# Side-chain changes in a minibinder against an Alcaligenaceae thioesterase domain-containing protein

The binder covers an exposed β-strand, a neighbouring aromatic patch and a tryptophan-bearing N-terminal loop on its target, a thioesterase domain-containing protein from Alcaligenaceae. All structures and binding outcomes here come from computation rather than measurement.

Target sequence: MWWNCRPVAKARLRKSPPDQPWNRCLPSWKHCRLPGPVPGNREAAIPIVIEPKSAESVLNVRVYYEDTDAGGVVFYANYLKFLERARTEWLRALGVEQSALAESEGRLFVVHSLDMSYRKPARLDDYLTIRSRVTRVGRASIHFAQRAERDGELLAQGNIQVCCVDAVHLRPAALPAVVRTKLESLQE

Starting 68-residue binder: MKKEYKLYDNIKLVAEVEKKPGPFEIAFIFYLYDGDEEIQRMKIRIENITEEEVKYIHKKVEEWVKNL

Backbone model:
Amino acid sequence: MWWNCRPVAKARLRKSPPDQPWNRCLPSWKHCRLPGPVPGNREAAIPIVIEPKSAESVLNVRVYYEDTDAGGVVFYANYLKFLERARTEWLRALGVEQSALAESEGRLFVVHSLDMSYRKPARLDDYLTIRSRVTRVGRASIHFAQRAERDGELLAQGNIQVCCVDAVHLRPAALPAVVRTKLESLQE
Amino acid sequence: MKKEYKLYDNIKLVAEVEKKPGPFEIAFIFYLYDGDEEIQRMKIRIENITEEEVKYIHKKVEEWVKNL
Repeated sequence: MWWNCRPVAKARLRKSPPDQPWNRCLPSWKHCRLPGPVPGNREAAIPIVIEPKSAESVLNVRVYYEDTDAGGVVFYANYLKFLERARTEWLRALGVEQSALAESEGRLFVVHSLDMSYRKPARLDDYLTIRSRVTRVGRASIHFAQRAERDGELLAQGNIQVCCVDAVHLRPAALPAVVRTKLESLQE
Repeated sequence: MKKEYKLYDNIKLVAEVEKKPGPFEIAFIFYLYDGDEEIQRMKIRIENITEEEVKYIHKKVEEWVKNL
């Protein structure tokens, strides 16, 4: 679902299935796996461009078949996935890995609200440019302005409010100081 | 138009579709509630679209809401 409706109880249900793949012995495949396998690595063909310390982050996205409906058009909700990926990669480039933040600081980021305007659809094989900016940093919130473009043409734009929450109760919690400082240096 | 869906426990989804004056503006508003508390909101506006595209999007929203 393009809208992340993962209430606390539902997120908890994904935890620790009895038979996890990493618990199984796979001796015949250990010799066939490269250390950090890089099959068909995009690094050589289509690089993901992240400019971590600029006032604007850029992520390029190819529209794949999985991103479209039967008519070959990106349904509007699927743009949200592109925007979420762009935010995630920007935070990673700033040294903020969301899984590590949850483990070491007990903090998660969730979308609290978004307000999107869609002008034109994206289609299969389109090469999109996702541009992101931090517009405000609150005590427990990060506000992003994001837009999706195709060949310089605006397709969609929006304002996204992300809330920092504690990992146990999913209640608003202050941004860790180091994260707050990094994001405040980027806001406009 | 407004529809409500009980998901589980005290969690519900409220979906609204607003048509503003003008041939090219439709807004979809989704609220997620835990009891009486609004815990998430999403507003999606679609601008500069043809009347045919409006019909298509309206159909897709109804299908999505129906399959929740």

The binder's fourth strand pairs with target residues V111 to Y118 through backbone hydrogen bonds. Its helix lays I57, K60 and W64 against target Y76, F75 and W2, respectively. Each candidate is compared with the working design, the best one so far.

## L32Y and K43Y

Predicted affinity after these changes is greatly reduced. Binder L32, on the third strand, grazes target W3 and C5, while K43 pairs with target L114 and M116. The candidate has no reliable pose to show which tyrosine is responsible, and the starting design stays.

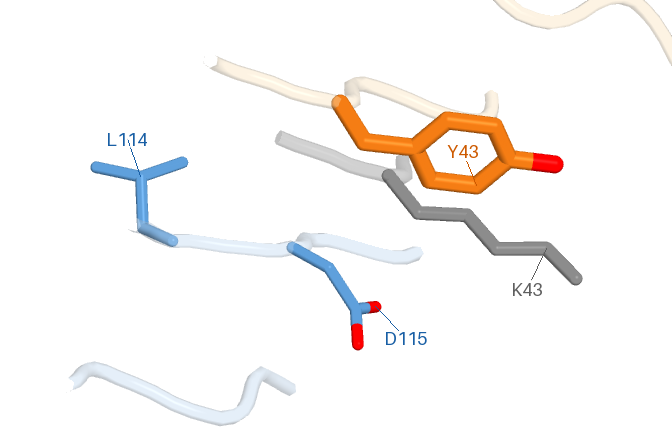
K43Y beside target L114 and D115, with the old side chain gray, the new one orange and target residues blue. In every panel, a dashed line is a polar contact in that particular model; some don't hold up in repeat predictions, and the text doesn't count them.

## R41L and W64L

Checked in silico, this pair looks like a large downgrade. Binder R41 pairs with target H112 and L114, and W64 rests on target W2. The leucines remove a charge and a broad ring, but their own contacts cannot be modelled with confidence.

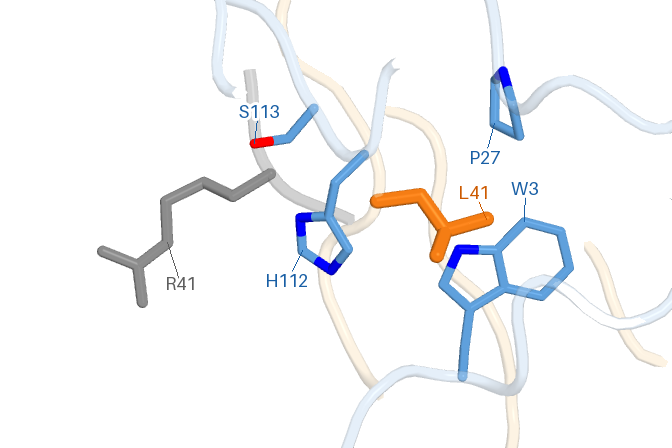
R41L with target W3, P27, H112 and S113.

## I57L and K60S

Should these helix changes be made, recognition is expected to continue about unaltered. L57 touches target F75 as well as Y76, perhaps offsetting the F75 contact lost with K60. Neither change is kept.

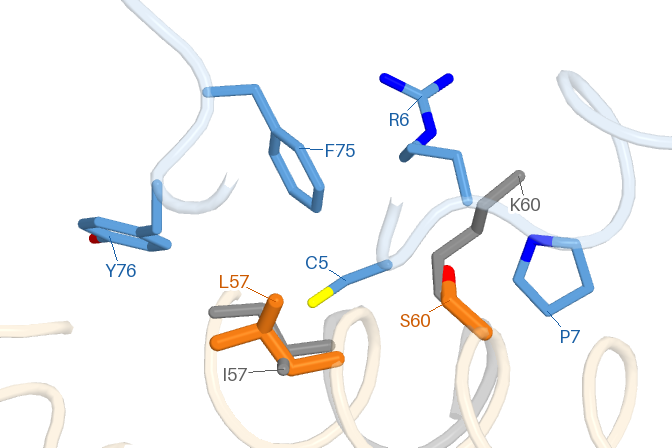
I57L and K60S near target F75 and Y76, with the old binder laid onto the new pose.

## I39V, Q40R and I46N

The computed binding call is a loss. In the working design, I39 brushes target H112, Q40 hydrogen-bonds to the target V111 backbone, and I46 lies against target Y76 and Y118. Polar asparagine may suit those rings poorly, though no dependable pose supports that reading.

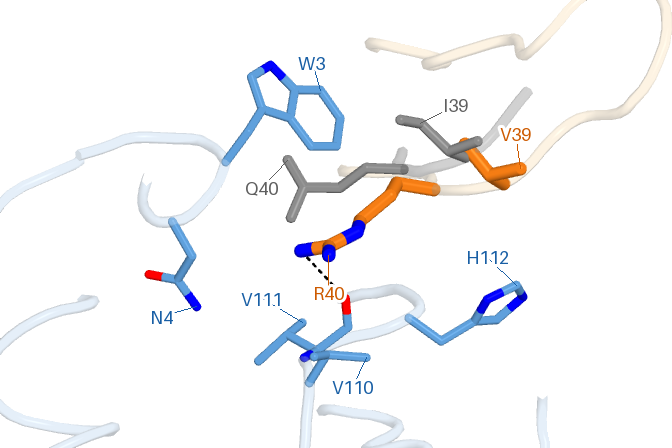
Q40R and I39V with target W3, V111 and H112.

## K43R and I57H

Predicted affinity after these changes is improved. R43 retains the backbone pairing and adds packing and a salt bridge with target D115, while binder R45 gives up its own bridge there. H57 rests on target Y76 as isoleucine does, but also hydrogen-bonds to it. Either new polar contact could explain the gain, and both changes enter the working design.

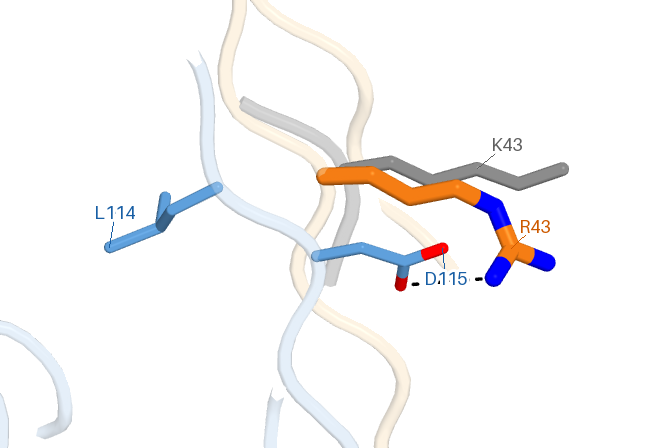
K43R with target L114 and D115, the old binder overlaid on the new pose.

## L32W and I46M

In silico, this candidate looks like a downgrade. Binder L32 now contacts target L26, whereas W32 finds no steady partner. M46 still meets target Y76, but the binder shifts, losing the H57 hydrogen bond to that residue and a K60 salt bridge to target D69. These losses may outweigh polar contacts gained elsewhere.

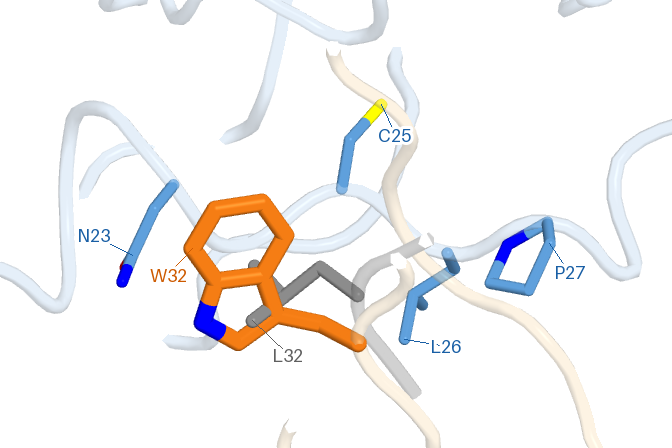
L32W with target N23, C25, L26 and P27.

## M42K and R43Y

With these changes, recognition is predicted to deteriorate. Y43 keeps the backbone pairing and still lies against target D115, but cannot form arginine's salt bridge. K42 brings a charge beside hydrophobic target W3 and L114. Either effect could be the cost.

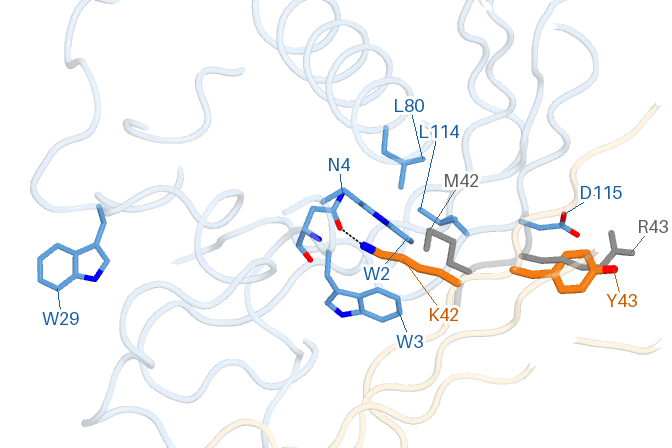
M42K and R43Y with target W3, L114 and D115.

## I11F and E47Q

The modelled binding call is essentially no change. F11 reaches target R24, where I11 has no steady contact. Q47 keeps the backbone bond to target Y118 but loses glutamate's hydrogen bond to target S117 and salt bridge to R119. The effects may cancel, and neither change is retained.

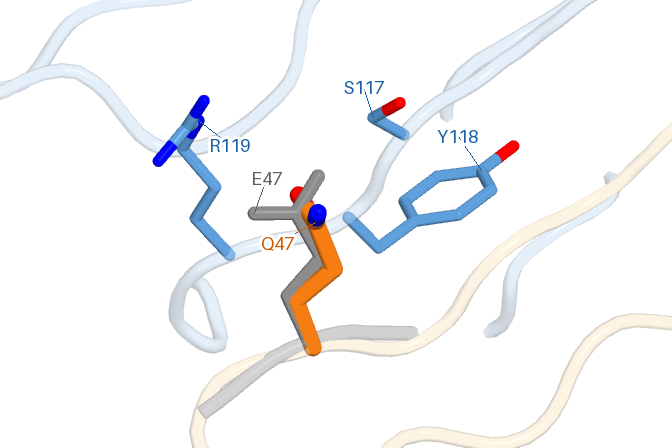
E47Q with target S117, Y118 and R119.

## Q40I, R43W and H57I

Predicted affinity after these changes is sharply reduced, and no trustworthy pose emerges. The working design uses these three side chains for polar bonds to the target's V111 backbone, D115 and Y76. Exchanging them all for hydrophobic groups plausibly removes too much of what positions the binder.

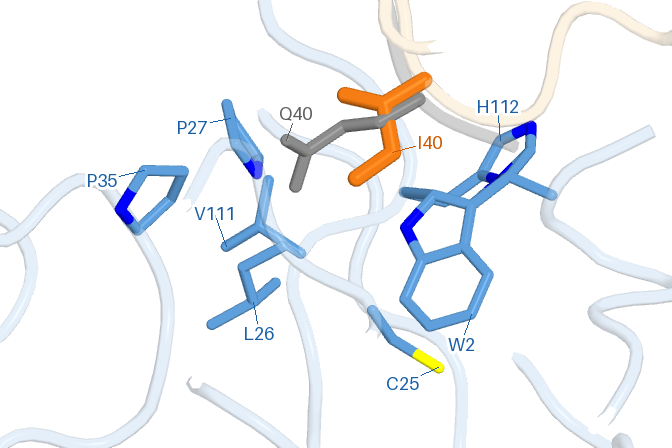
Q40I near target L26, V111 and H112, with the variant laid onto the earlier design's pose.

## N10A and R41H

Checked computationally, the pair looks like a downgrade. Binder loop position 10 has no steady target contact with either residue. H41 preserves the pairing with target H112 and L114 and adds packing against S113, so the contacts do not explain the loss.

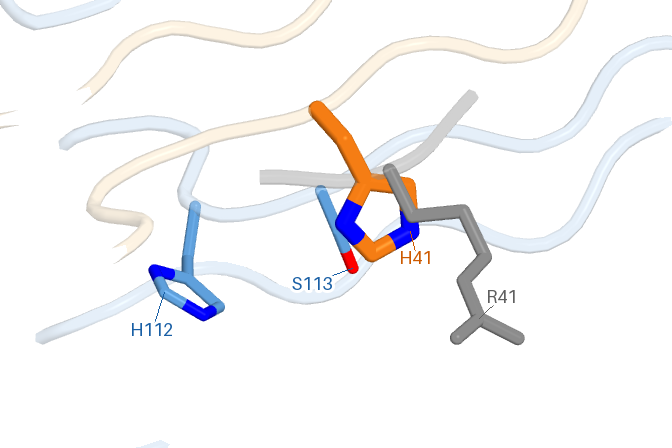
R41H with target H112 and S113.

## Q40A and I44L

Should these changes be made, recognition is expected to improve. A40 gives up glutamine's contact with target L26 and its hydrogen bond to V111. L44, however, spans target M116 and Y118, where isoleucine reaches only Y118, and binder I46 also settles against that tyrosine. A closer hydrophobic fit along the strand may be responsible. Both changes are carried forward.

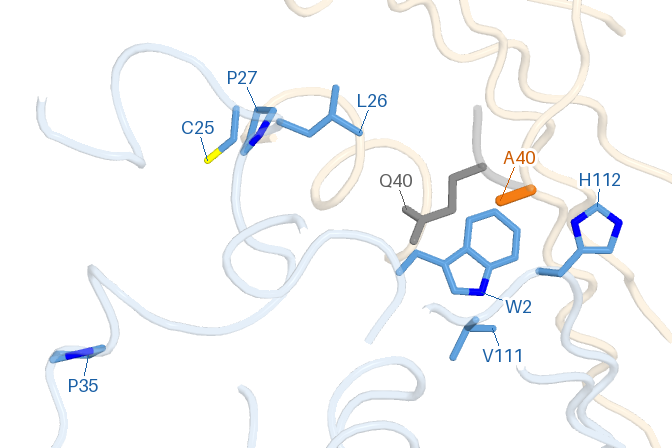
Q40A with target L26, V111 and H112.

## L32M and W64L

The predicted binding call is a loss. Binder position 32 trades target L26 for P27. W64 covers target F75 and A77, while L64 reaches only F75, suggesting that leucine is too small for this patch.

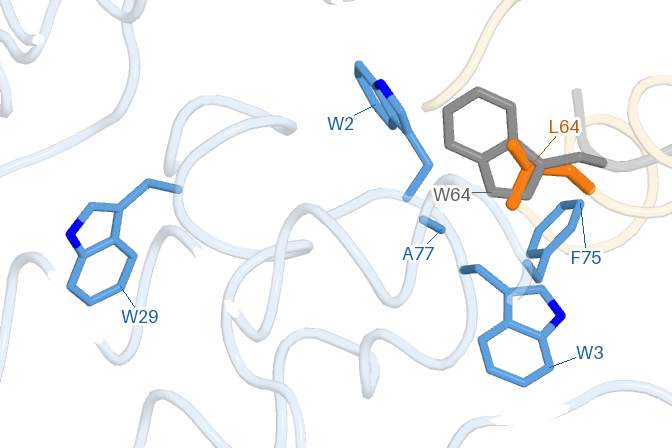
W64L with target W2, W3, F75 and A77.

## Y8S and M42I

Computed affinity is about unchanged. S8 loses tyrosine's contact with target C25. I42 holds target L114 but lacks methionine's contacts with target W2 and W29, so a hydrophobic group against L114 may be enough. The working design stays as it is.

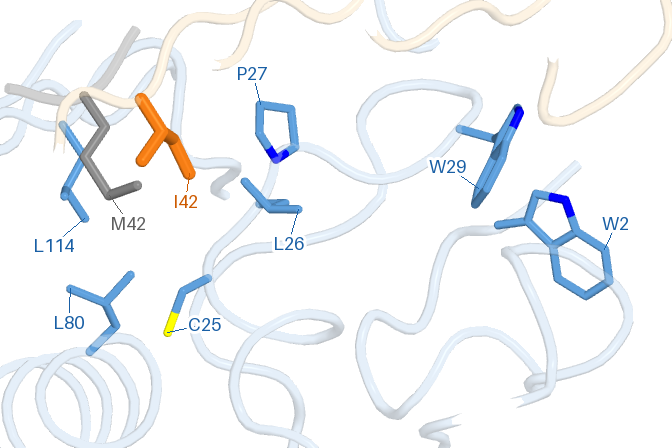
M42I with target W2, W29 and L114.

## R41H, M42Y and W64I

In silico, this set looks like a downgrade. H41 makes the same contacts as arginine. Y42 keeps target L114 but loses W2 and W29, and I64 keeps target F75 but loses A77. Since I42 sheds the same contacts without evident cost, tyrosine's bulk or the other two changes seem likelier causes.

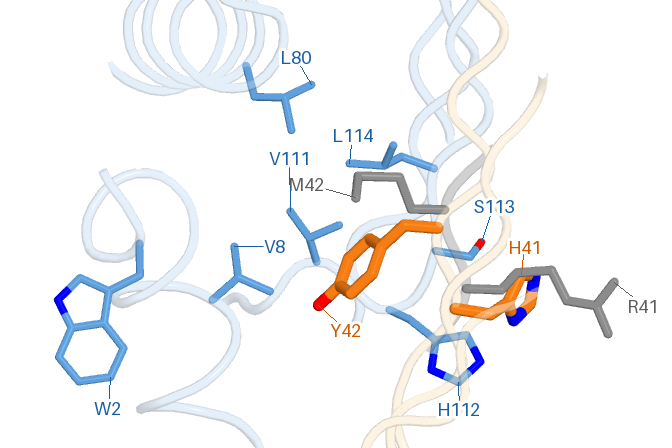
R41H and M42Y with target H112, S113 and L114.

## R45V, N48D and W64L

With these changes, recognition is predicted to deteriorate severely. V45 maintains the pairing with target M116 and Y118, and D48, like asparagine, only skims target R119. L64 keeps target F75 and exchanges A77 for W29. Losing the large ring, along with a positive charge near target D115, may contribute, but the contacts do not account for so large a drop.

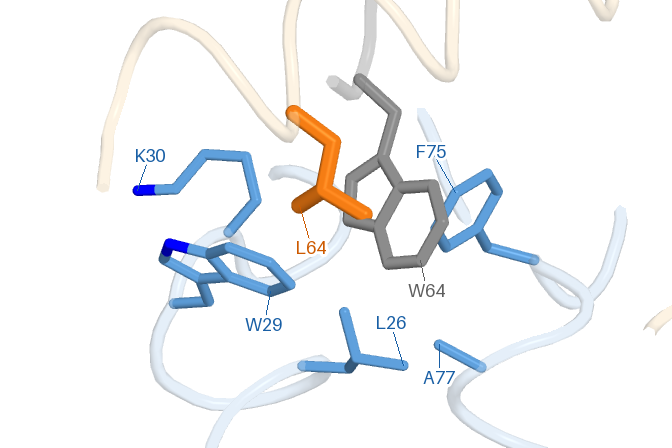
W64L with target W29, F75 and A77.

## A15V, A40Q and E47L

The computed binding call is a gain. Q40 restores the hydrogen bond to the target V111 backbone. L47 loses glutamate's polar contacts with target S117 and R119, yet still pairs with Y118 and lies against R119, whose aliphatic stem may suit leucine. Binder position 15 has no steady target contact before or after, though valine generally favors strands. The contributions cannot be separated, and all three changes are kept.

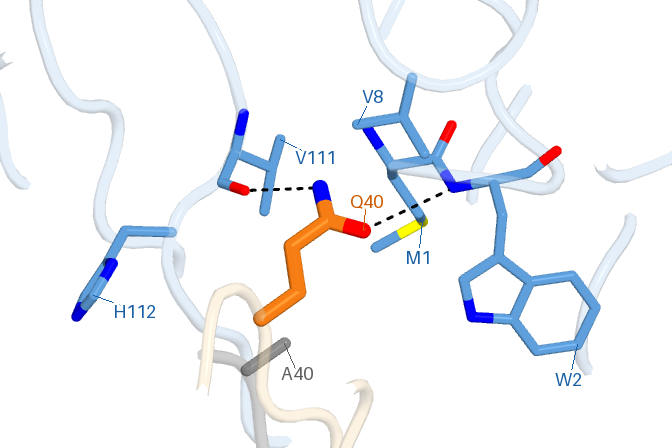
A40Q with target V8, V111 and H112.

## The design with A15V, K43R, I44L, E47L and I57H

This last candidate is the best overall and is predicted to bind far better than the start.

Final sequence: MKKEYKLYDNIKLVVEVEKKPGPFEIAFIFYLYDGDEEIQRMRLRILNITEEEVKYHHKKVEEWVKNL

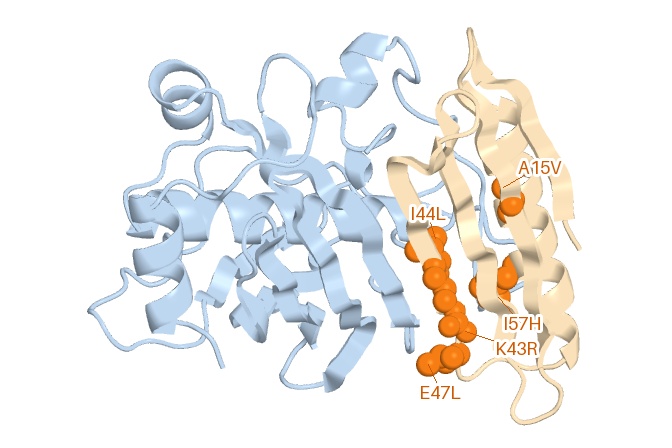
The final complex, with the target pale blue, the binder pale orange and side chains that differ from the start as orange spheres.

The predictions favor a binder that pairs its backbone with the target strand through positions 41, 43, 45 and 47. Arginine is favored at the first three, with R43 beside target D115, while position 47 needs no charge. Between them, aliphatic side chains are preferred: methionine or isoleucine at 42 against target L114, leucine at 44 against target M116 and Y118, and isoleucine at 46 against target Y76. Glutamine and alanine at binder position 40 both occur in improved candidates. On the helix, the favored arrangement places H57 at target Y76 and W64 across target F75, A77 and the N-terminal tryptophans.

The predictions disfavor aromatic residues at binder position 43, lysine or tyrosine at 42, smaller aliphatic residues at 64, and replacements of L32, R41 or I46. Each of these is seen only alongside other changes, so the most consistent patterns, such as keeping W64 and R41, deserve the most weight.